Substitutions in a minibinder against a Pseudomonas HPt domain-containing protein

Target, a Pseudomonas HPt domain-containing protein (possibly a single domain of it): MHTLVGSEPTMLQHILSELLSNNRTDLQTLETLLRDQATAELSELAHRIKGAARVVKGEQLVESCRQLEDACQSPDLNMPLVSDCVEQVKQAIVTLEQQLLEQYDGSAPLAG

Starting minibinder, 63 residues: MTLEEIIRIVDENPQYLAPSAKPAALYAIFIMGKSPDEVGRMAMEQIRSFKRFMRRRRRRRSQ

Co-folded model of the target and the binder:
């Protein structure tokens, strides 16, 4: 039986919910752009994700985004490398999201 | 810079900032304890960085 929490969400729970939702959108967009071989748009998205990652000190995600940017801008475009870089960005997004959720659990007031 | 100004900057600049930028900024302020001034500077730096990134790329592709 799930606990009813709809009337208790804090602003922090709302912040995390939006983070998770927007991460799902970014993952879908990364896959779509890779499938379409839209490397210019992949590079643009990576640059924007990198900016958000810096704000929350997501260093793995920052570096993964940098590597994807570099792969997309290479004059010798290497689509297997681009694909590997996209997978690294996706893994880094999931890792960062887990880290932020764990930090929230440690900061949240106990129910009580 | 105020929290309201940061939210406005992020909401008004979706082409330069990721969808996650607003919740990331709020997380940094309320959970990590970063100052609004620091987060606002980071947002402005990202916008400038993206504009430079786009200028370099367009120069190569479209002129």
């Amino acid at each position: 039986m799930h606990t009813l929490v709809g009337s208790e969400p804090t602003m922090l729970q709302h912040i995390l919910s939006e983070l998770l939702s927007n991460n799902r959108t970014d993952l879908q967009t990364l896959e779509t752009l890779l499938r379409d071989q839209a490397t210019a748009e992949l590079s643009e998205l990576a640059h924007r994700i990198k900016g958000a990652a810096r704000v929350v000190k997501g260093e793995q995600l920052v570096e993964s985004c940098r590597q994807l940017e570099d792969a997309c801008q290479s004059p010798d475009l290497n689509m297997p490398l681009v694909s590997d870089c996209v997978e690294q960005v996706k893994q880094a997004i999931v890792t960062l999201e887990q880290q932020l959720l764990e930090q929230y659990d440690g900061s949240a007031p106990l129910a009580g | 810079m105020t929290l309201e100004e940061i939210i406005r900057i992020v909401d008004e600049n979706p082409q330069y900032l990721a969808p996650s930028a607003k919740p990331a900024a709020l997380y940094a302020i309320f959970i990590m304890g970063k100052s609004p001034d620091e987060v606002g500077r980071m947002a402005m730096e990202q916008i400038r960085s993206f504009k430079r990134f786009m200028r370099r790329r367009r120069r190569r592709r479209s002129q």

The site is largely helical. Binder helix 2 covers a hydrophobic patch that includes target Leu12, Ile15, Leu19, Val55 and Val56. Helix 3 follows a more polar surface formed by target Ser43, Glu44, His47, Arg48 and Gln73, and the loop before helix 2 meets target Asn22 and Arg48.

All structures and effects on binding are computed, not measured. Each design is compared with the parent sequence, the best so far, and its substitutions are carried forward only where stated.

1. Tyrosine 16 to threonine is combined with proline 23 to tryptophan. Binder Tyr16, in the loop, grazes target Arg48, while Pro23, in helix 2, rests against target Glu18 and Leu19. Binding after these substitutions is predicted to be reduced. Trp23 extends to target His14 and Ile15, but Thr16 has no stable contact and binder Pro19 loses its packing against target Asn22. The bulky indole may displace the neighboring loop, although either substitution could be responsible.

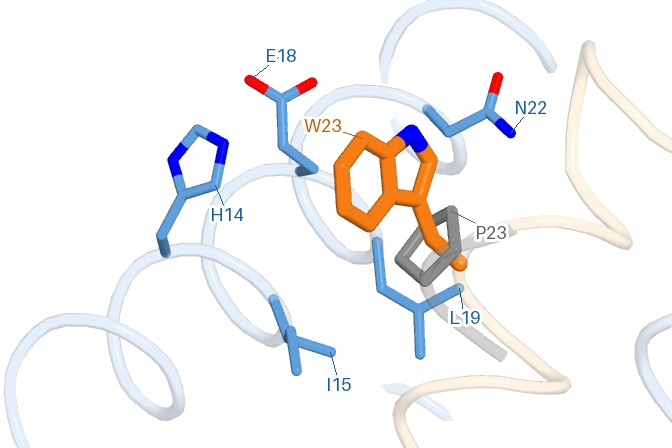
Proline 23 to tryptophan, with the old side chain in gray, the new one in orange, and target His14, Ile15, Glu18, Leu19 and Asn22 in blue. Here and below, any dashes link polar atoms that lie close in one sampled model; a bond that most other predictions lack is treated as absent in the text.

2. Glutamine 15 to aspartate is paired with valine 39 to phenylalanine. The loop backbone at binder Gln15 hydrogen-bonds to target Arg48, and Val39, in helix 3, lightly contacts target Val55. According to the prediction, this variant binds far worse than the parent sequence. No reliable binding mode emerges, so contacts cannot explain the loss.

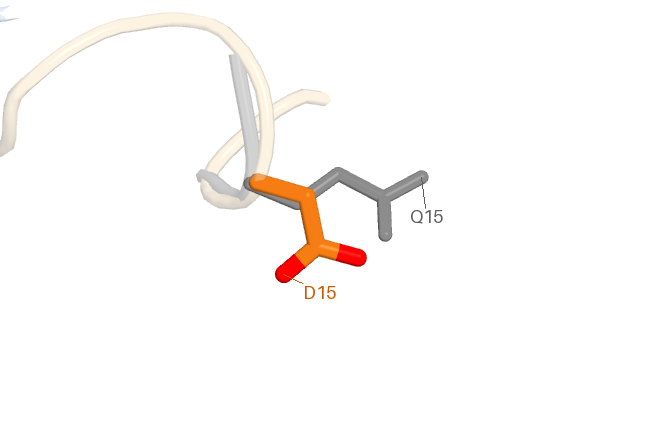
Glutamine 15 to aspartate, with no target residue near enough to be drawn.

3. Alanine 28 to methionine alters a helix 2 residue that sits against target Val55. For predicted binding, the substitution is strongly detrimental. The binder can no longer be placed with confidence, which suggests that a space suited to a methyl group cannot accommodate the longer side chain.

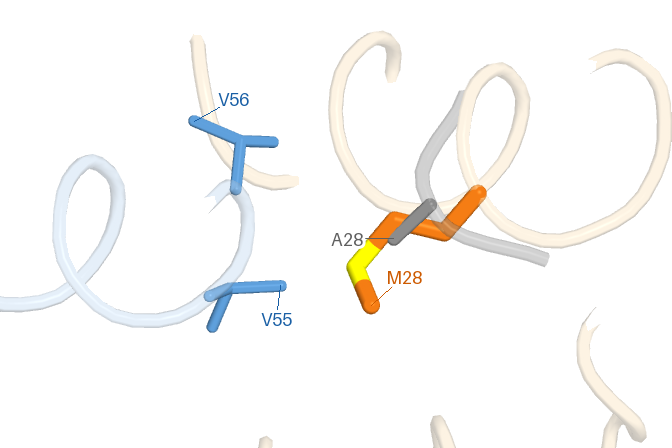
Alanine 28 to methionine, beside target Val55 and Val56.

4. Arginine 57 to glutamate reverses a charge in helix 3. Binder Arg57 lies against target Ala40 and Glu44, with a hydrogen bond to the backbone of the former and a salt bridge to the latter. Modelled binding after this substitution is greatly improved. Glu57 packs against and hydrogen-bonds to target Gln73, while binder Arg61 takes over the salt bridge to target Glu44. Together these probably outweigh the loss of the bond between binder Gln15 and target Arg48. This design becomes the parent sequence.

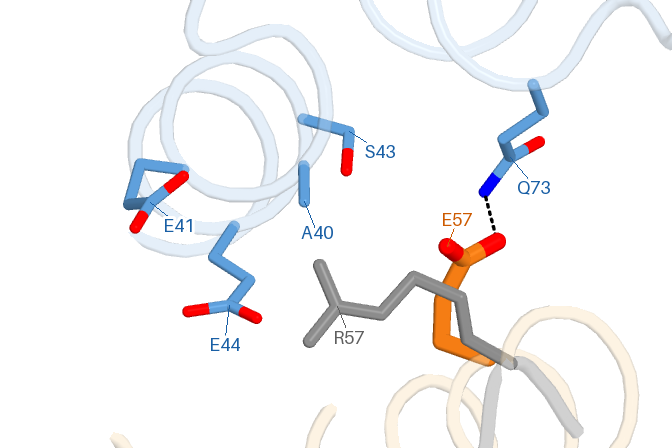
Arginine 57 to glutamate, among target Ala40, Glu44 and Gln73.

5. Alanine 18 to tyrosine accompanies proline 23 to leucine. Binder Ala18, in the loop, contacts target Arg48, and Pro23 contacts target Glu18 and Leu19. The prediction has this variant binding much worse than the parent sequence. Tyr18 adds target Ile49 and Ala52, and Leu23 keeps the proline's partners. However, binder Pro19 loses its backbone hydrogen bond to target Asn22, and binder Arg61 its salt bridge. The added bulk may shift the binder enough to break these polar links.

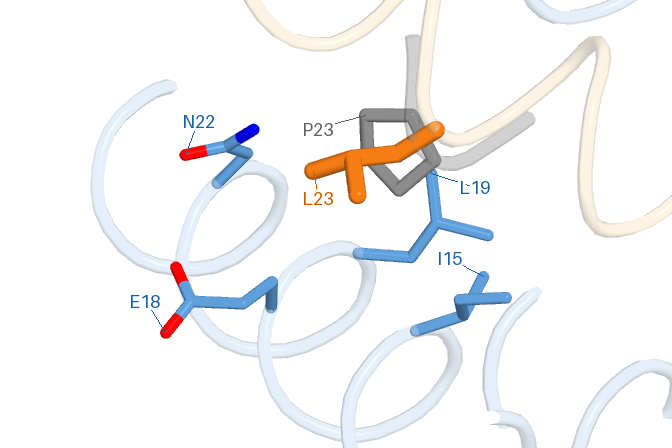
Proline 23 to leucine, near target Ile15, Glu18, Leu19 and Asn22.

6. Glutamate 57 to phenylalanine replaces the side chain that hydrogen-bonds to target Gln73. The substitution is expected to be highly detrimental to binding. Phe57 lies against target Ala40 and Gln73 but cannot form that bond. Gains elsewhere, including binder Phe30 against target Ile15, do not compensate, so a polar partner for Gln73 appears more valuable than hydrophobic coverage.

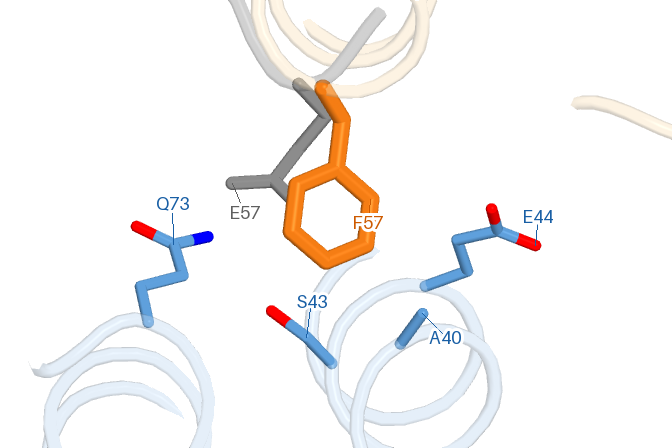
Glutamate 57 to phenylalanine, with target Ala40, Ser43, Glu44 and Gln73.

7. Phenylalanine 50 to isoleucine changes a helix 3 residue whose ring spans target Glu44, His47 and Arg48. Computed binding after the substitution is reduced. Ile50 retains His47 and Arg48 but no longer reaches Glu44, probably because a shorter, branched side chain covers this surface less well than a flat ring.

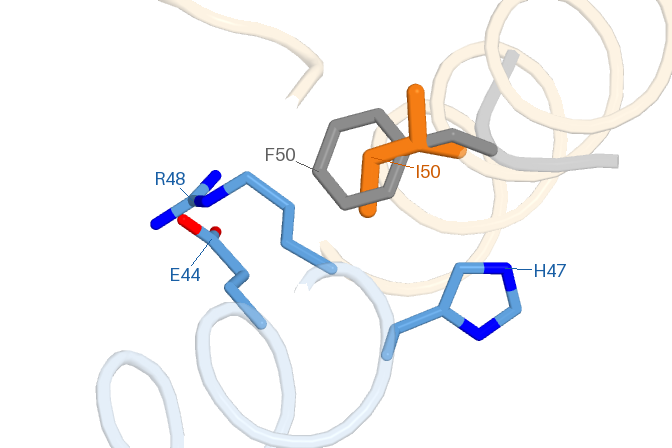
Phenylalanine 50 to isoleucine, facing target Glu44, His47 and Arg48.

8. Phenylalanine 50 to histidine alters the same contact with target Glu44, His47 and Arg48. According to the prediction, the variant binds about as well as the parent sequence, which is retained. His50 keeps these partners, and both it and binder Gln46 gain hydrogen bonds to target His47. Taken with design 7, this suggests that ring shape matters more here than hydrophobicity.

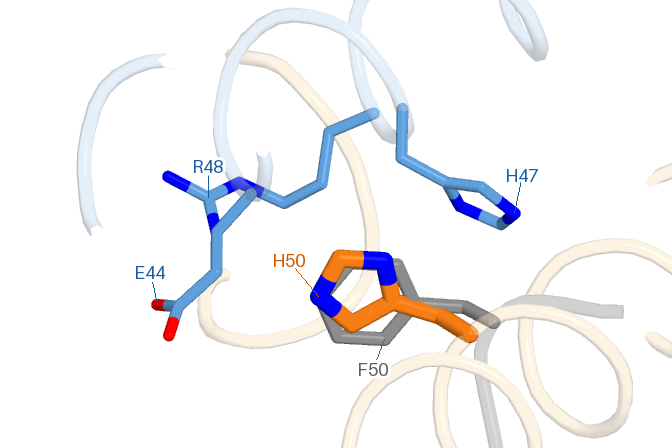
Phenylalanine 50 to histidine, facing target Glu44, His47 and Arg48.

9. Phenylalanine 53 to histidine is combined with glutamate 57 to tryptophan. In helix 3, Phe53 covers target Ser43, Glu44 and His47, and Glu57 bonds to target Gln73. For modelled binding, the pair is strongly detrimental. His53 hydrogen-bonds to Ser43 and Gln73 but leaves Glu44, while Trp57 only packs, against target Ala40, Ser43 and Gln73. Binder Arg61 also loses its salt bridge. Disruption of the arrangement from design 4 is a plausible cause, though the two effects cannot be separated.

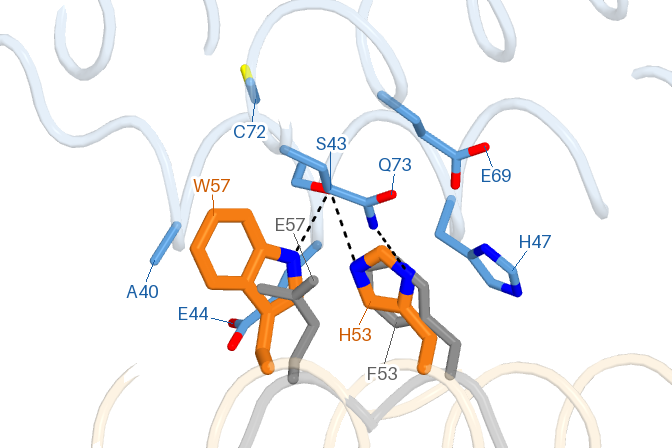
Phenylalanine 53 to histidine and glutamate 57 to tryptophan, with target Ala40, Ser43, Glu44, His47 and Gln73.

10. Isoleucine 31 to leucine is paired with proline 36 to leucine. Binder Ile31, in helix 2, touches target Leu12, whereas Pro36, early in helix 3, has no persistent target contact. Predicted binding after these substitutions is improved, and both enter the parent sequence. Leu31 reaches target Tyr104 as well as Leu12, Leu36 stays out of the interface, and binder Lys34 no longer sits against target Lys57. Broader hydrophobic packing and less charge repulsion may both contribute, but neither substitution can be credited alone.

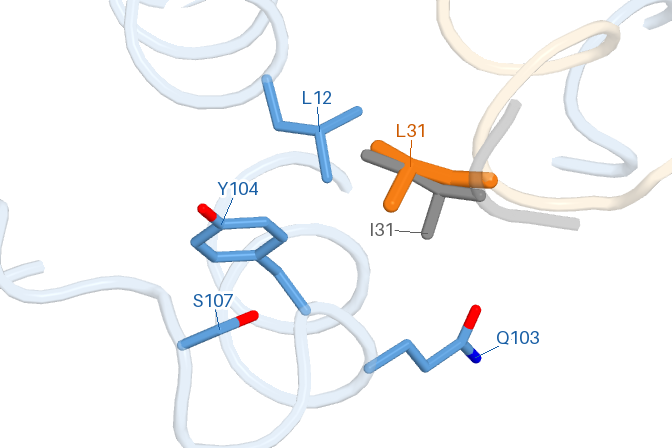
Isoleucine 31 to leucine, near target Leu12, Gln103 and Tyr104.

11. Arginine 61 to tryptophan changes the end of helix 3, where the arginine contacts target Ala40 and forms a salt bridge with target Glu44. This variant is computed to bind far worse than the parent sequence. Trp61 finds no lasting partner, consistent with a need for positive charge opposite Glu44.

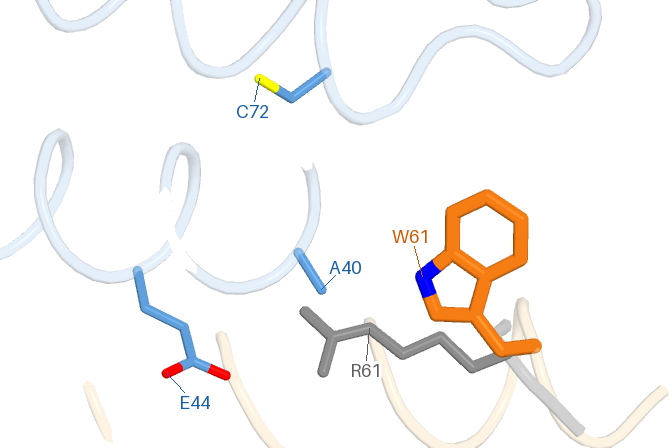
Arginine 61 to tryptophan, with target Ala40, Glu44 and Cys72.

12. Proline 23 to histidine accompanies glutamine 46 to threonine. Binder Pro23 meets target Glu18 and Leu19, while Gln46, in helix 3, lies over target Gly51 and bonds to the backbone of target His47. The combination is predicted to be very detrimental to binding. The complex is too uncertain for contacts to be read. Threonine may be too short for the backbone bond, or histidine too large for the proline's place.

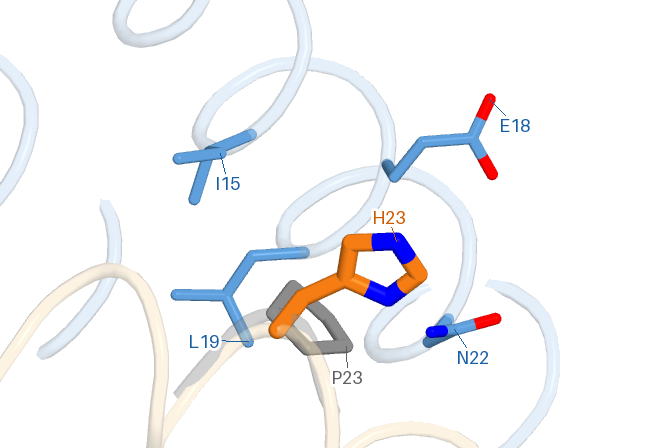
Proline 23 to histidine, near target Ile15, Glu18, Leu19 and Asn22.

13. Alanine 24 to isoleucine is combined with phenylalanine 53 to glutamate. Binder Ala24, in helix 2, brushes target Leu19, Ala52, Val55 and Val56, and Phe53 covers target Ser43, Glu44 and His47. Expected binding after these substitutions is sharply reduced. Ile24 settles against Ala52 and Val56, but Glu53 disengages, and binder Tyr27, Met32 and Lys34 lose contacts. Repulsion from target Glu44 and crowding beneath helix 2 are both plausible.

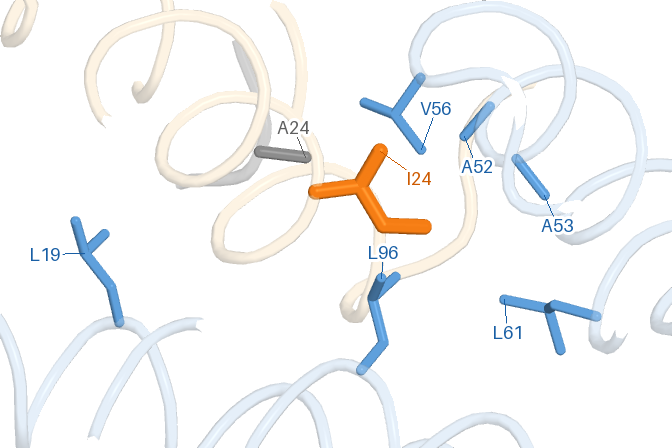
Alanine 24 to isoleucine, among target Leu19, Ala52 and Val56.

14. Proline 19 to leucine is paired with leucine 31 to isoleucine, a return to the starting residue. Binder Pro19, in the loop, meets target Asn22 through packing and a backbone hydrogen bond, and Leu31 contacts target Leu12 and Tyr104. According to the prediction, this variant binds better than the parent sequence, which it replaces. Binder Leu19 lies against target Asn22, Thr25 and Asp26, with backbone hydrogen bonds to Asn22 and Asp26. Ile31 keeps the same partners. The contacts point toward the loop, where leucine supplies a backbone NH that proline lacks, but that substitution is not tested alone.

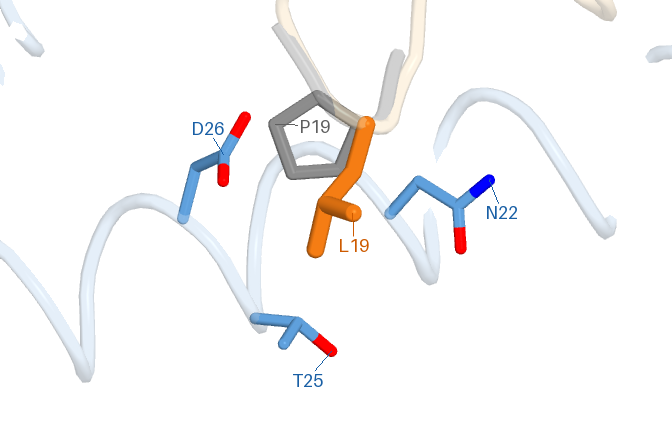
Proline 19 to leucine, beside target Asn22, Thr25 and Asp26.

15. Tyrosine 16 to tryptophan accompanies phenylalanine 53 to asparagine. Binder Tyr16 makes marginal contact with target Arg48, and Phe53 rests on target Ser43, Glu44 and His47. For computed binding, the pair is severely detrimental. No dependable complex is obtained. Loss of the phenyl ring would fit designs 9 and 13, although Trp16 may also contribute.

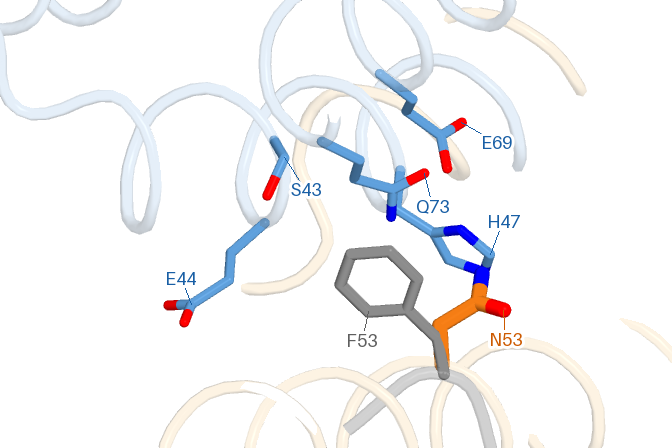
Phenylalanine 53 to asparagine, overlaid on the parent sequence's pose, with target Ser43, Glu44 and His47.

16. Proline 23 to isoleucine is combined with isoleucine 31 to serine. Binder Pro23 contacts target Glu18 and Leu19, and Ile31 contacts target Leu12 and Tyr104. Modelled binding after these substitutions is greatly reduced. The binder's position is unresolved, possibly because both ends of helix 2 are disturbed, one by added bulk and the other by lost hydrophobic surface.

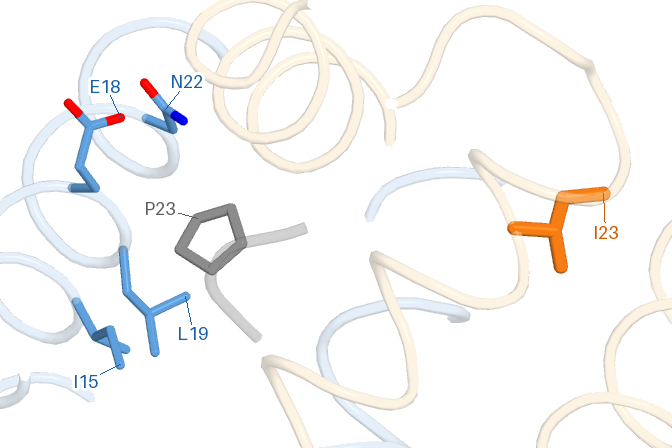
Proline 23 to isoleucine, overlaid on the parent sequence's pose, with target Ile15, Glu18, Leu19 and Asn22.

17. Alanine 18 to glycine is paired with arginine 60 to alanine. Binder Ala18 touches target Arg48 and Ile49, and Arg60, in helix 3, touches target Gln73. The variant is predicted to bind worse than the parent sequence. Gly18 only skims Arg48, Ala60 has no stable contact, and binder Glu57 and Arg61 lose their packing against target Gln73 and Ala40, respectively. Both truncations probably remove useful surface, and glycine may loosen the loop.

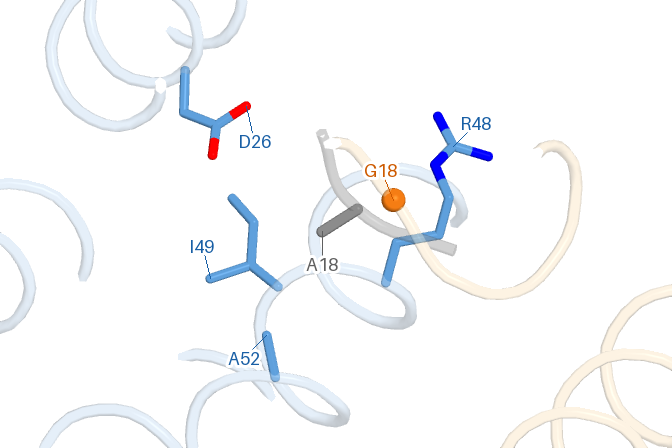
Alanine 18 to glycine, near target Asp26, Arg48, Ile49 and Ala52.

Design 14 ranks highest, with predicted binding far better than that of the starting sequence. It carries proline 19 to leucine, proline 36 to leucine and arginine 57 to glutamate.

Sequence of design 14: MTLEEIIRIVDENPQYLALSAKPAALYAIFIMGKSLDEVGRMAMEQIRSFKRFMRRERRRRSQ

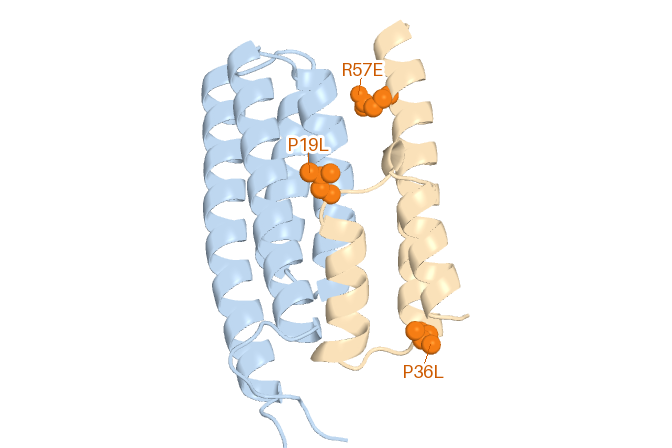
The whole final complex, with the target in pale blue, the binder in pale orange, and side chains that differ from the start as orange spheres.

On helix 3, the predictions favor glutamate at binder position 57 to hydrogen-bond with target Gln73, and arginine at 61 to pair with target Glu44. They also favor a flat ring at 50, either phenylalanine or histidine, across target Glu44, His47 and Arg48. Single substitutions support these preferences, whereas the case for keeping binder Phe53 and Arg60 rests on paired changes.

On helix 2, the favored design covers the hydrophobic patch with binder Leu26, Tyr27, Phe30 and Met32, none of which is varied, and isoleucine or leucine at 31 suits target Leu12 and Tyr104. In the loop, paired changes favor alanine at 18 and leucine at 19, whose backbone bonds to target Asn22 and Asp26. The predictions argue against aromatic residues at binder positions 57 and 61, a long side chain at 28 and, less certainly, added bulk at 18, 23 and 24. Extra packing is not expected to improve binding when it costs the polar links to target Gln73, Glu44 or Asn22.